Interviewer: The target is a DUF4326 domain-containing protein from Actinomycetes.

Target sequence: MPRRHQKPSRHELKGWHKPPDSIVITRPSRFGNPYKVRPYGPYTAEEAAGLYERDLLAGGVESAPGRPPTTIEELRRRAGGLDVVCTCDLDAACHGDVILKYANT

Starting minibinder: QKWKKEVLSFVEEMNNDELAELAKKAGSKKEFKRALKRYIKKVHKMFTKDELDVFDRIEEILDS

Designer: All the structures and binding outcomes here come from computer prediction, not from measurement.

Interviewer: The first trial changes the binder's glutamate 13 to glutamine. How well does it bind?

Designer: Much less well, by prediction, so the starting design remains the baseline. Glu13, in the binder's first helix, lies against the target's His17 and Lys18, hydrogen bonding to the histidine and to the lysine's backbone. Glutamine keeps everything except the bond to His17. The two side chains are nearly the same shape, so the charged carboxylate, a stronger hydrogen bond acceptor than an amide, is probably what matters.

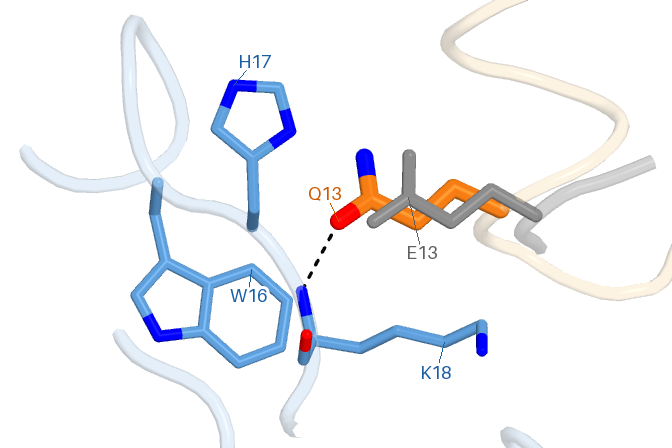
Glutamate 13 to glutamine beside the target's Trp16, His17 and Lys18, with the old side chain in gray, the new one in orange and target residues in blue. In every panel, a dashed line is a polar contact in that particular model; only those that persist from model to model count as bonds in the text.

Interviewer: Is phenylalanine 55 to tyrosine, in the binder's fourth helix, an upgrade or a downgrade?

Designer: A predicted downgrade. Either ring rests on the target's Pro28, but with tyrosine the binder's Asn16 loses its hydrogen bond to that proline's backbone, and the binder's Arg57 loses touch with the target's Lys14. The added hydroxyl finds no partner on the target and may nudge the binder out of position.

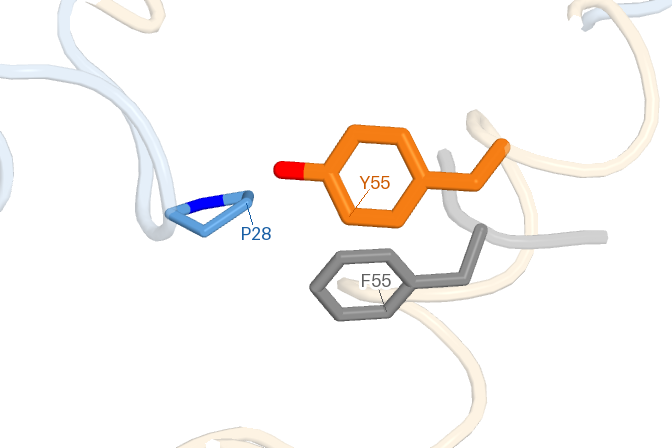
Phenylalanine 55 to tyrosine, with the target's Pro28.

Interviewer: After changing the binder's asparagine 15 to aspartate, does binding go down, go up or stay level?

Designer: It goes down sharply in the model. Asn15 sits in the loop after the first helix and nestles against the target's Ile23, Val24 and Ser29. It hydrogen bonds to Arg78 and the backbone of Val24, and pairs backbone to backbone with Arg30. Aspartate keeps the Ile23 contact and the Val24 bond but trades the rest for a salt bridge with the target's Lys18, while the binder's Asp53 picks up the target's Ser9. The new charge seems to draw the loop away from a well-matched site.

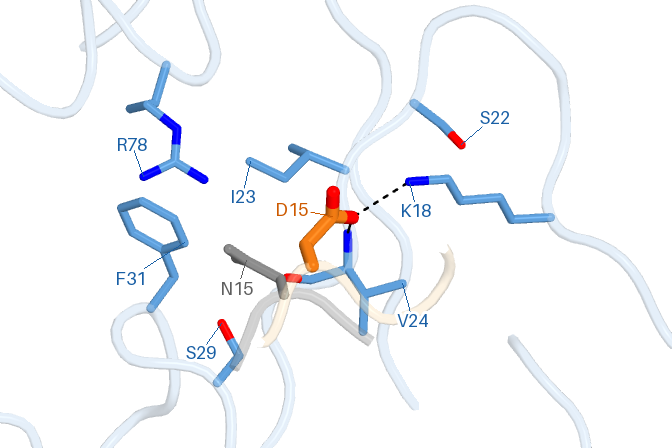
Asparagine 15 to aspartate, with target residues including Lys18, Ile23, Val24, Ser29 and Arg78.

Interviewer: Consider asparagine 15 to glutamate with glutamate 51 to methionine. Does that raise, lower or preserve binding?

Designer: It lowers predicted binding. The binder's Glu15 keeps much of the loop's fit, reaches the target's Phe31 and forms a salt bridge with Arg78, but drops the hydrogen bond to Val24. The binder's Asp17 loses its own bridge to Arg78, and its Met14 leaves the target's Trp16, although its Phe47 gains the target's Ala64. In the fourth helix, Glu51 lies against the target's Arg27 and Pro28 and pairs with the arginine's charge, whereas neutral methionine only grazes them. Either change could be responsible.

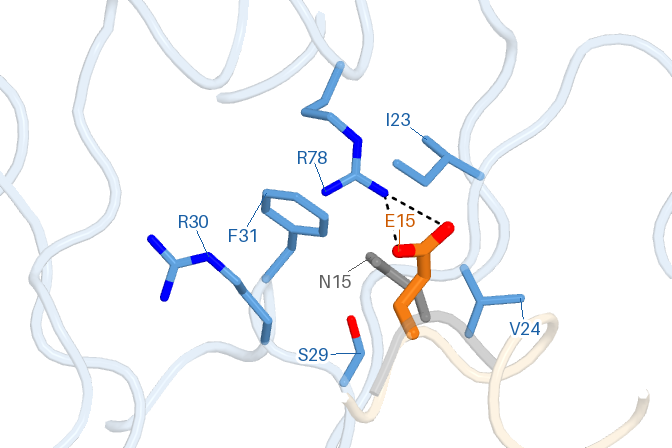
Asparagine 15 to glutamate, with the target's Ile23, Val24, Ser29, Arg30, Phe31 and Arg78.

Interviewer: How does the binder do after arginine 57 to serine?

Designer: Probably less well than before. Arg57, in the fourth helix, leans against the target's Lys14, and serine makes no lasting contact. Since arginine and lysine are both positive, the benefit presumably comes from the long side chain's reach rather than from charge attraction.

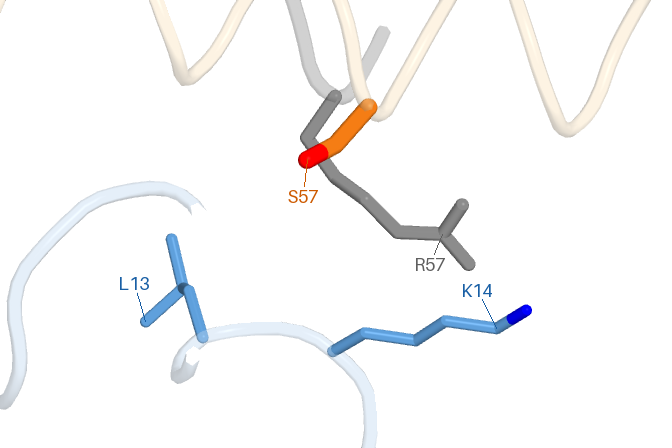
Arginine 57 to serine, with the target's Leu13 and Lys14.

Interviewer: Is aspartate 17 to serine, together with glutamate 51 to leucine, a step up or down for the binder?

Designer: A large predicted step down, and the model cannot place the binder reliably. In the baseline, Asp17 in the binder's second helix forms a salt bridge with the target's Arg78, and Glu51 forms one with the target's Arg27. Neither replacement carries a charge, which plausibly explains the drop, though the share of each is unknown.

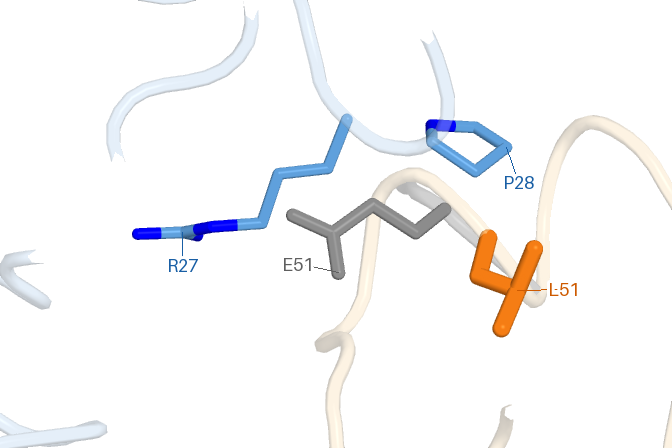
Glutamate 51 to leucine, with the target's Arg27 and Pro28.

Interviewer: Which way does binding go with the binder's valine 54 to tryptophan?

Designer: Down, according to the prediction. Val54, in the fourth helix, touches the target's Pro28. Tryptophan keeps that, spreads onto the target's Lys7, Trp16 and Val24, and hydrogen bonds to Thr26. The binder's Asp50 and Asp53 also engage that lysine. However, the binder's Met14 loses the target's Trp16, so the bulky ring may be displacing a better arrangement. More contacts need not mean a better design.

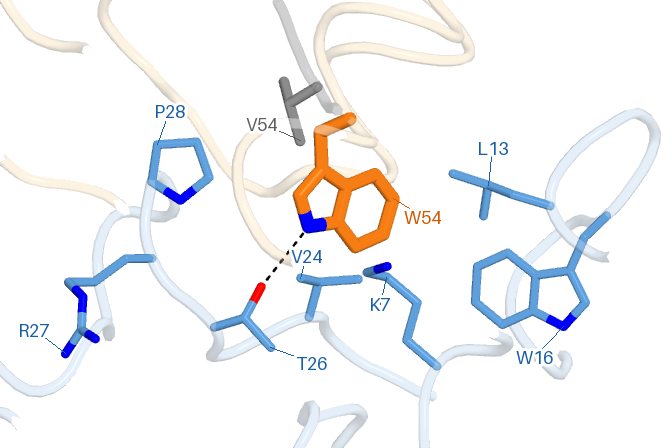
Valine 54 to tryptophan, with target residues including Lys7, Trp16, Val24, Thr26 and Pro28.

Interviewer: Take methionine 14 to leucine plus aspartate 17 to histidine. What does that do to binding?

Designer: It greatly lowers predicted binding and leaves no trustworthy pose. The binder's Met14, in the first helix, normally lies against the target's Trp16, and branched leucine may fit that ring less well than flexible methionine. Histidine also removes the negative charge facing the target's Arg78. The two effects can't be separated here.

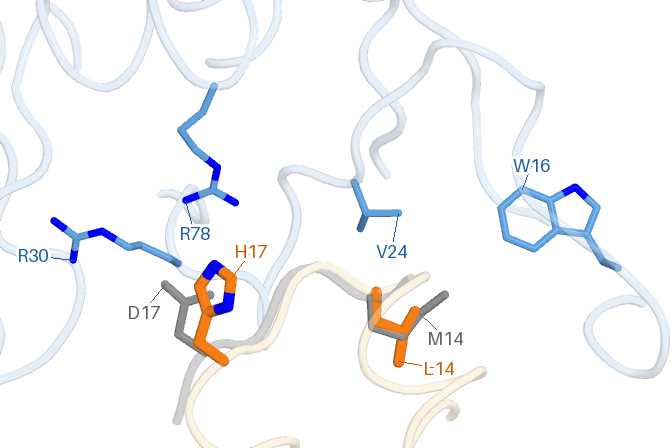
Methionine 14 to leucine and aspartate 17 to histidine, with the target's Trp16, Val24, Arg30 and Arg78.

Interviewer: How well does it bind after aspartate 50 to glutamate and arginine 57 to glutamate, both in the binder's fourth helix?

Designer: Probably far less well, and its position becomes uncertain. Asp50 touches the target's Thr87 and forms a salt bridge with Arg10; glutamate keeps the charge but holds it farther out. At 57, an acid might seem suited to the target's Lys14, yet this pair shows no benefit. Losing the binder's arginine may contribute, as it seems to with serine.

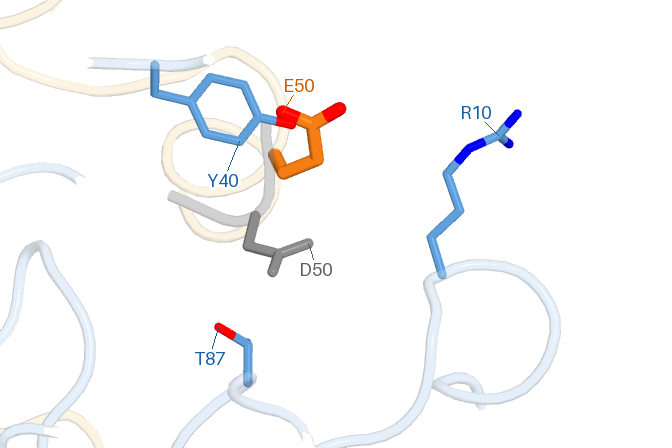
Aspartate 50 to glutamate, with the target's Arg10, Tyr40 and Thr87.

Interviewer: Would you call the binder's glutamate 13 to tyrosine an upgrade or a downgrade?

Designer: A major downgrade in the prediction, with no dependable placement on the target. Tyrosine puts a large neutral ring where the carboxylate meets the target's His17 and Lys18. As with glutamine, losing the acid is a likely cause, and the bulk may add to it.

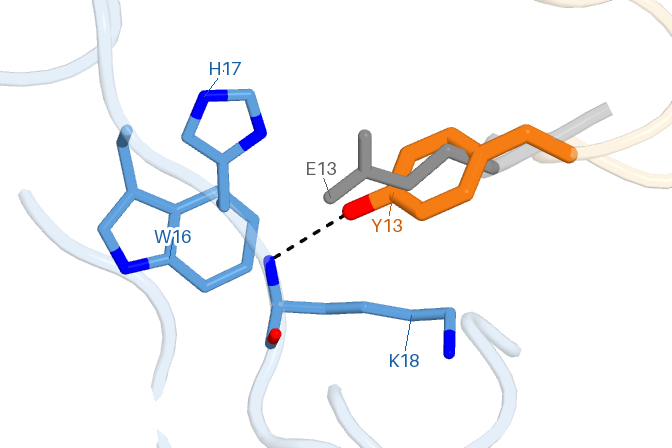
Glutamate 13 to tyrosine, with the target's Trp16, His17 and Lys18.

Interviewer: With phenylalanine 10 to methionine and aspartate 53 to glutamate, does binding fall, rise or hold?

Designer: It is predicted to fall steeply, and the model settles on no clear pose. The binder's Phe10, in the first helix, only brushes the target's Leu13, while its Asp53, in the fourth, lies against the target's Arg10 and Leu13. These contacts don't explain so large a loss from such mild changes. Phe10 might support the binder's own fold, but that is a guess.

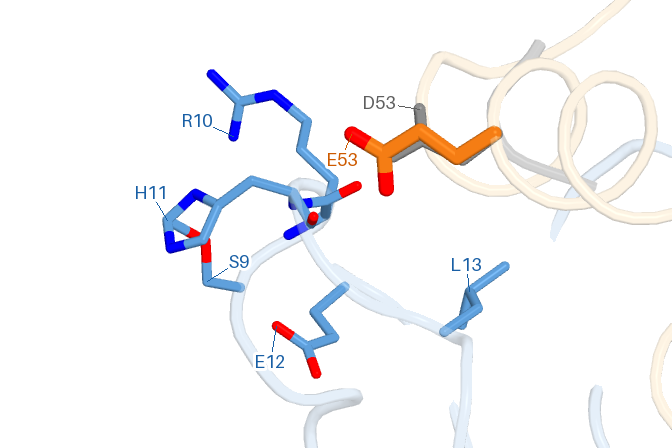
Aspartate 53 to glutamate, with the variant laid onto the baseline's pose beside target residues Ser9 through Leu13.

Interviewer: Consider glutamate 13 to histidine with glutamate 60 to glycine. What is the effect on binding?

Designer: Predicted binding is much lower, and the binder's placement is unreliable. Its Glu13 again gives up the carboxylate that bonds to the target's His17. Its Glu60 hardly reaches the target's Lys14, but glycine tends to loosen helices and could weaken the fourth. The earlier trials at 13 suggest that change could suffice, though this trial doesn't isolate it.

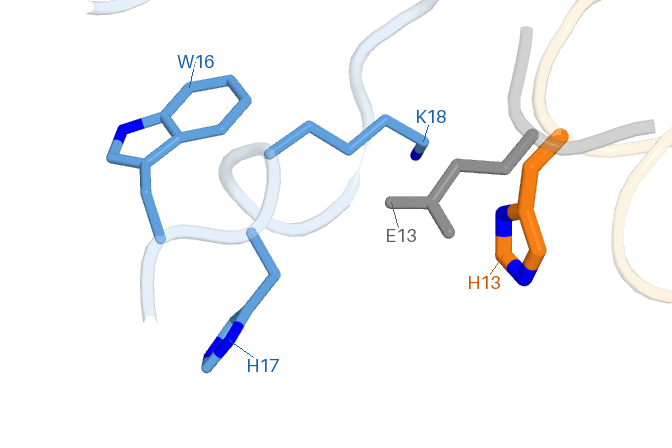
Glutamate 13 to histidine, with the target's Trp16, His17 and Lys18.

Interviewer: How does the binder fare after lysine 5 to arginine and glutamate 51 to aspartate?

Designer: Probably better than before, so both changes enter the baseline. Position 5, in the first helix, has no stable contact with the target either way. Asp51 keeps the salt bridge to the target's Arg27 while giving up the contact with Pro28, and the binder's Asp50 gains a hydrogen bond to the target's Tyr40. A shorter acid may let the fourth helix sit more comfortably, but an indirect contribution from the binder's Arg5 can't be excluded.

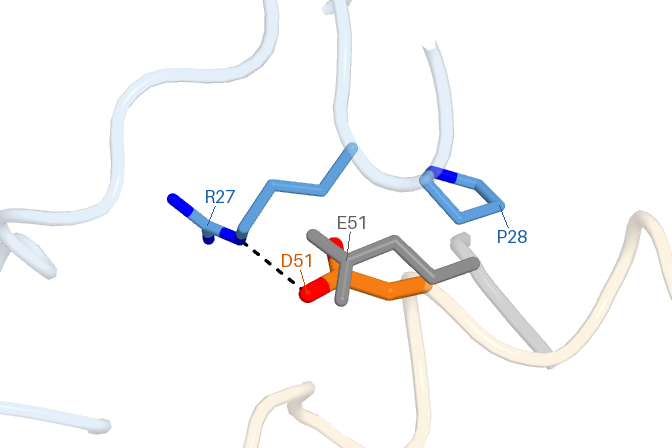
Glutamate 51 to aspartate, with the target's Arg27 and Pro28.

Interviewer: On that baseline, is methionine 46 to phenylalanine an upgrade or a downgrade?

Designer: A predicted upgrade, and it is carried forward too. Both residues, at the end of the binder's third helix, hydrogen bond through their backbone to the target's Lys36 and rest against Pro65. No new contact explains the gain, and the binder's Asp53 even loses the target's Leu13. Aromatic rings often stack well on proline, so phenylalanine may simply make the existing contact a better one.

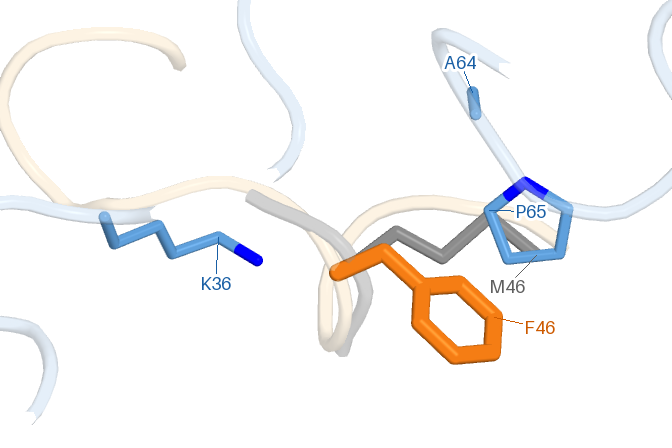
Methionine 46 to phenylalanine, with the target's Lys36, Ala64 and Pro65.

Interviewer: If asparagine 15 to aspartate is made on this updated baseline, where does binding go?

Designer: Far down, in the prediction. This time the binder's loop keeps its links to the target's Ile23, Val24, Ser29 and Arg30, and the binder's Glu13 adds a backbone hydrogen bond to the target's Lys18. But Asp15 again pairs with Lys18 and loses the bond to the target's Arg78. That swap appears in both backgrounds, which suggests the neutral amide suits this site better.

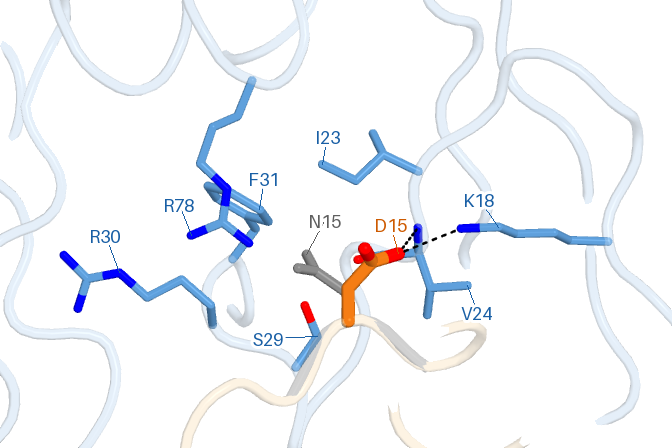
Asparagine 15 to aspartate, with target residues including Lys18, Val24, Ser29, Arg30 and Arg78.

Interviewer: Take glutamate 13 to tyrosine combined with asparagine 15 to aspartate. Does that raise, lower or preserve binding?

Designer: It lowers predicted binding severely, leaving no credible pose. The binder loses both the acid facing the target's His17 and the amide bonded to the target's Arg78. Each change is unfavorable alone, and neither appears to compensate for the other.

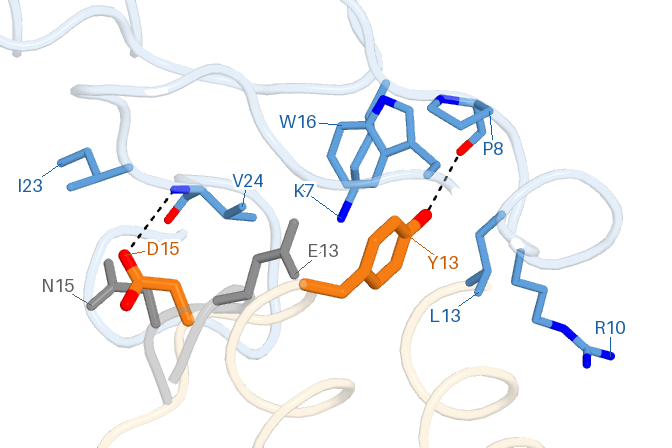
Glutamate 13 to tyrosine and asparagine 15 to aspartate, with target residues including Arg10, Leu13, Trp16, Ile23 and Val24.

Interviewer: Which design is best overall?

Designer: The one carrying lysine 5 to arginine, glutamate 51 to aspartate and methionine 46 to phenylalanine. It is predicted to bind far better than the starting design, and its interface is modelled with confidence.

Its sequence is: QKWKREVLSFVEEMNNDELAELAKKAGSKKEFKRALKRYIKKVHKFFTKDDLDVFDRIEEILDS

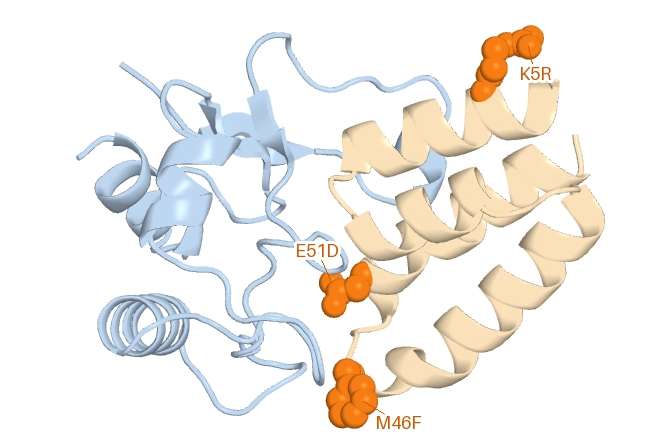
The whole final complex, with the target in pale blue, the binder in pale orange and the side chains that differ from the start as orange spheres.

Interviewer: What does this target want from a binder?

Designer: The predictions favor a precise fit around the binder's first loop: Glu13 facing the target's His17, and neutral Asn15 bonded to the target's Val24, Arg30 and Arg78. Alongside them, the binder's Met14 covers the target's Trp16.

The best model also meets the target's arginines with acids: the binder's Asp17 pairs with Arg78, Glu18 with Arg67, Asp51 with Arg27 and Asp56 with Arg10, though none is tested alone. The target's prolines appear to suit nonpolar side chains, with the binder's Phe46 on Pro65 and its Phe47, Val54 and Phe55 around Pro28. The binder's long Arg57 reaches the target's Leu13 and Lys14.

The predictions argue against removing the binder's acid at 13, adding one at 15, cutting 57 down to serine, or enlarging 54 to tryptophan or 55 to tyrosine. Every variant that removes the charge at 17 or 51 also fares worse, although always in company with another change.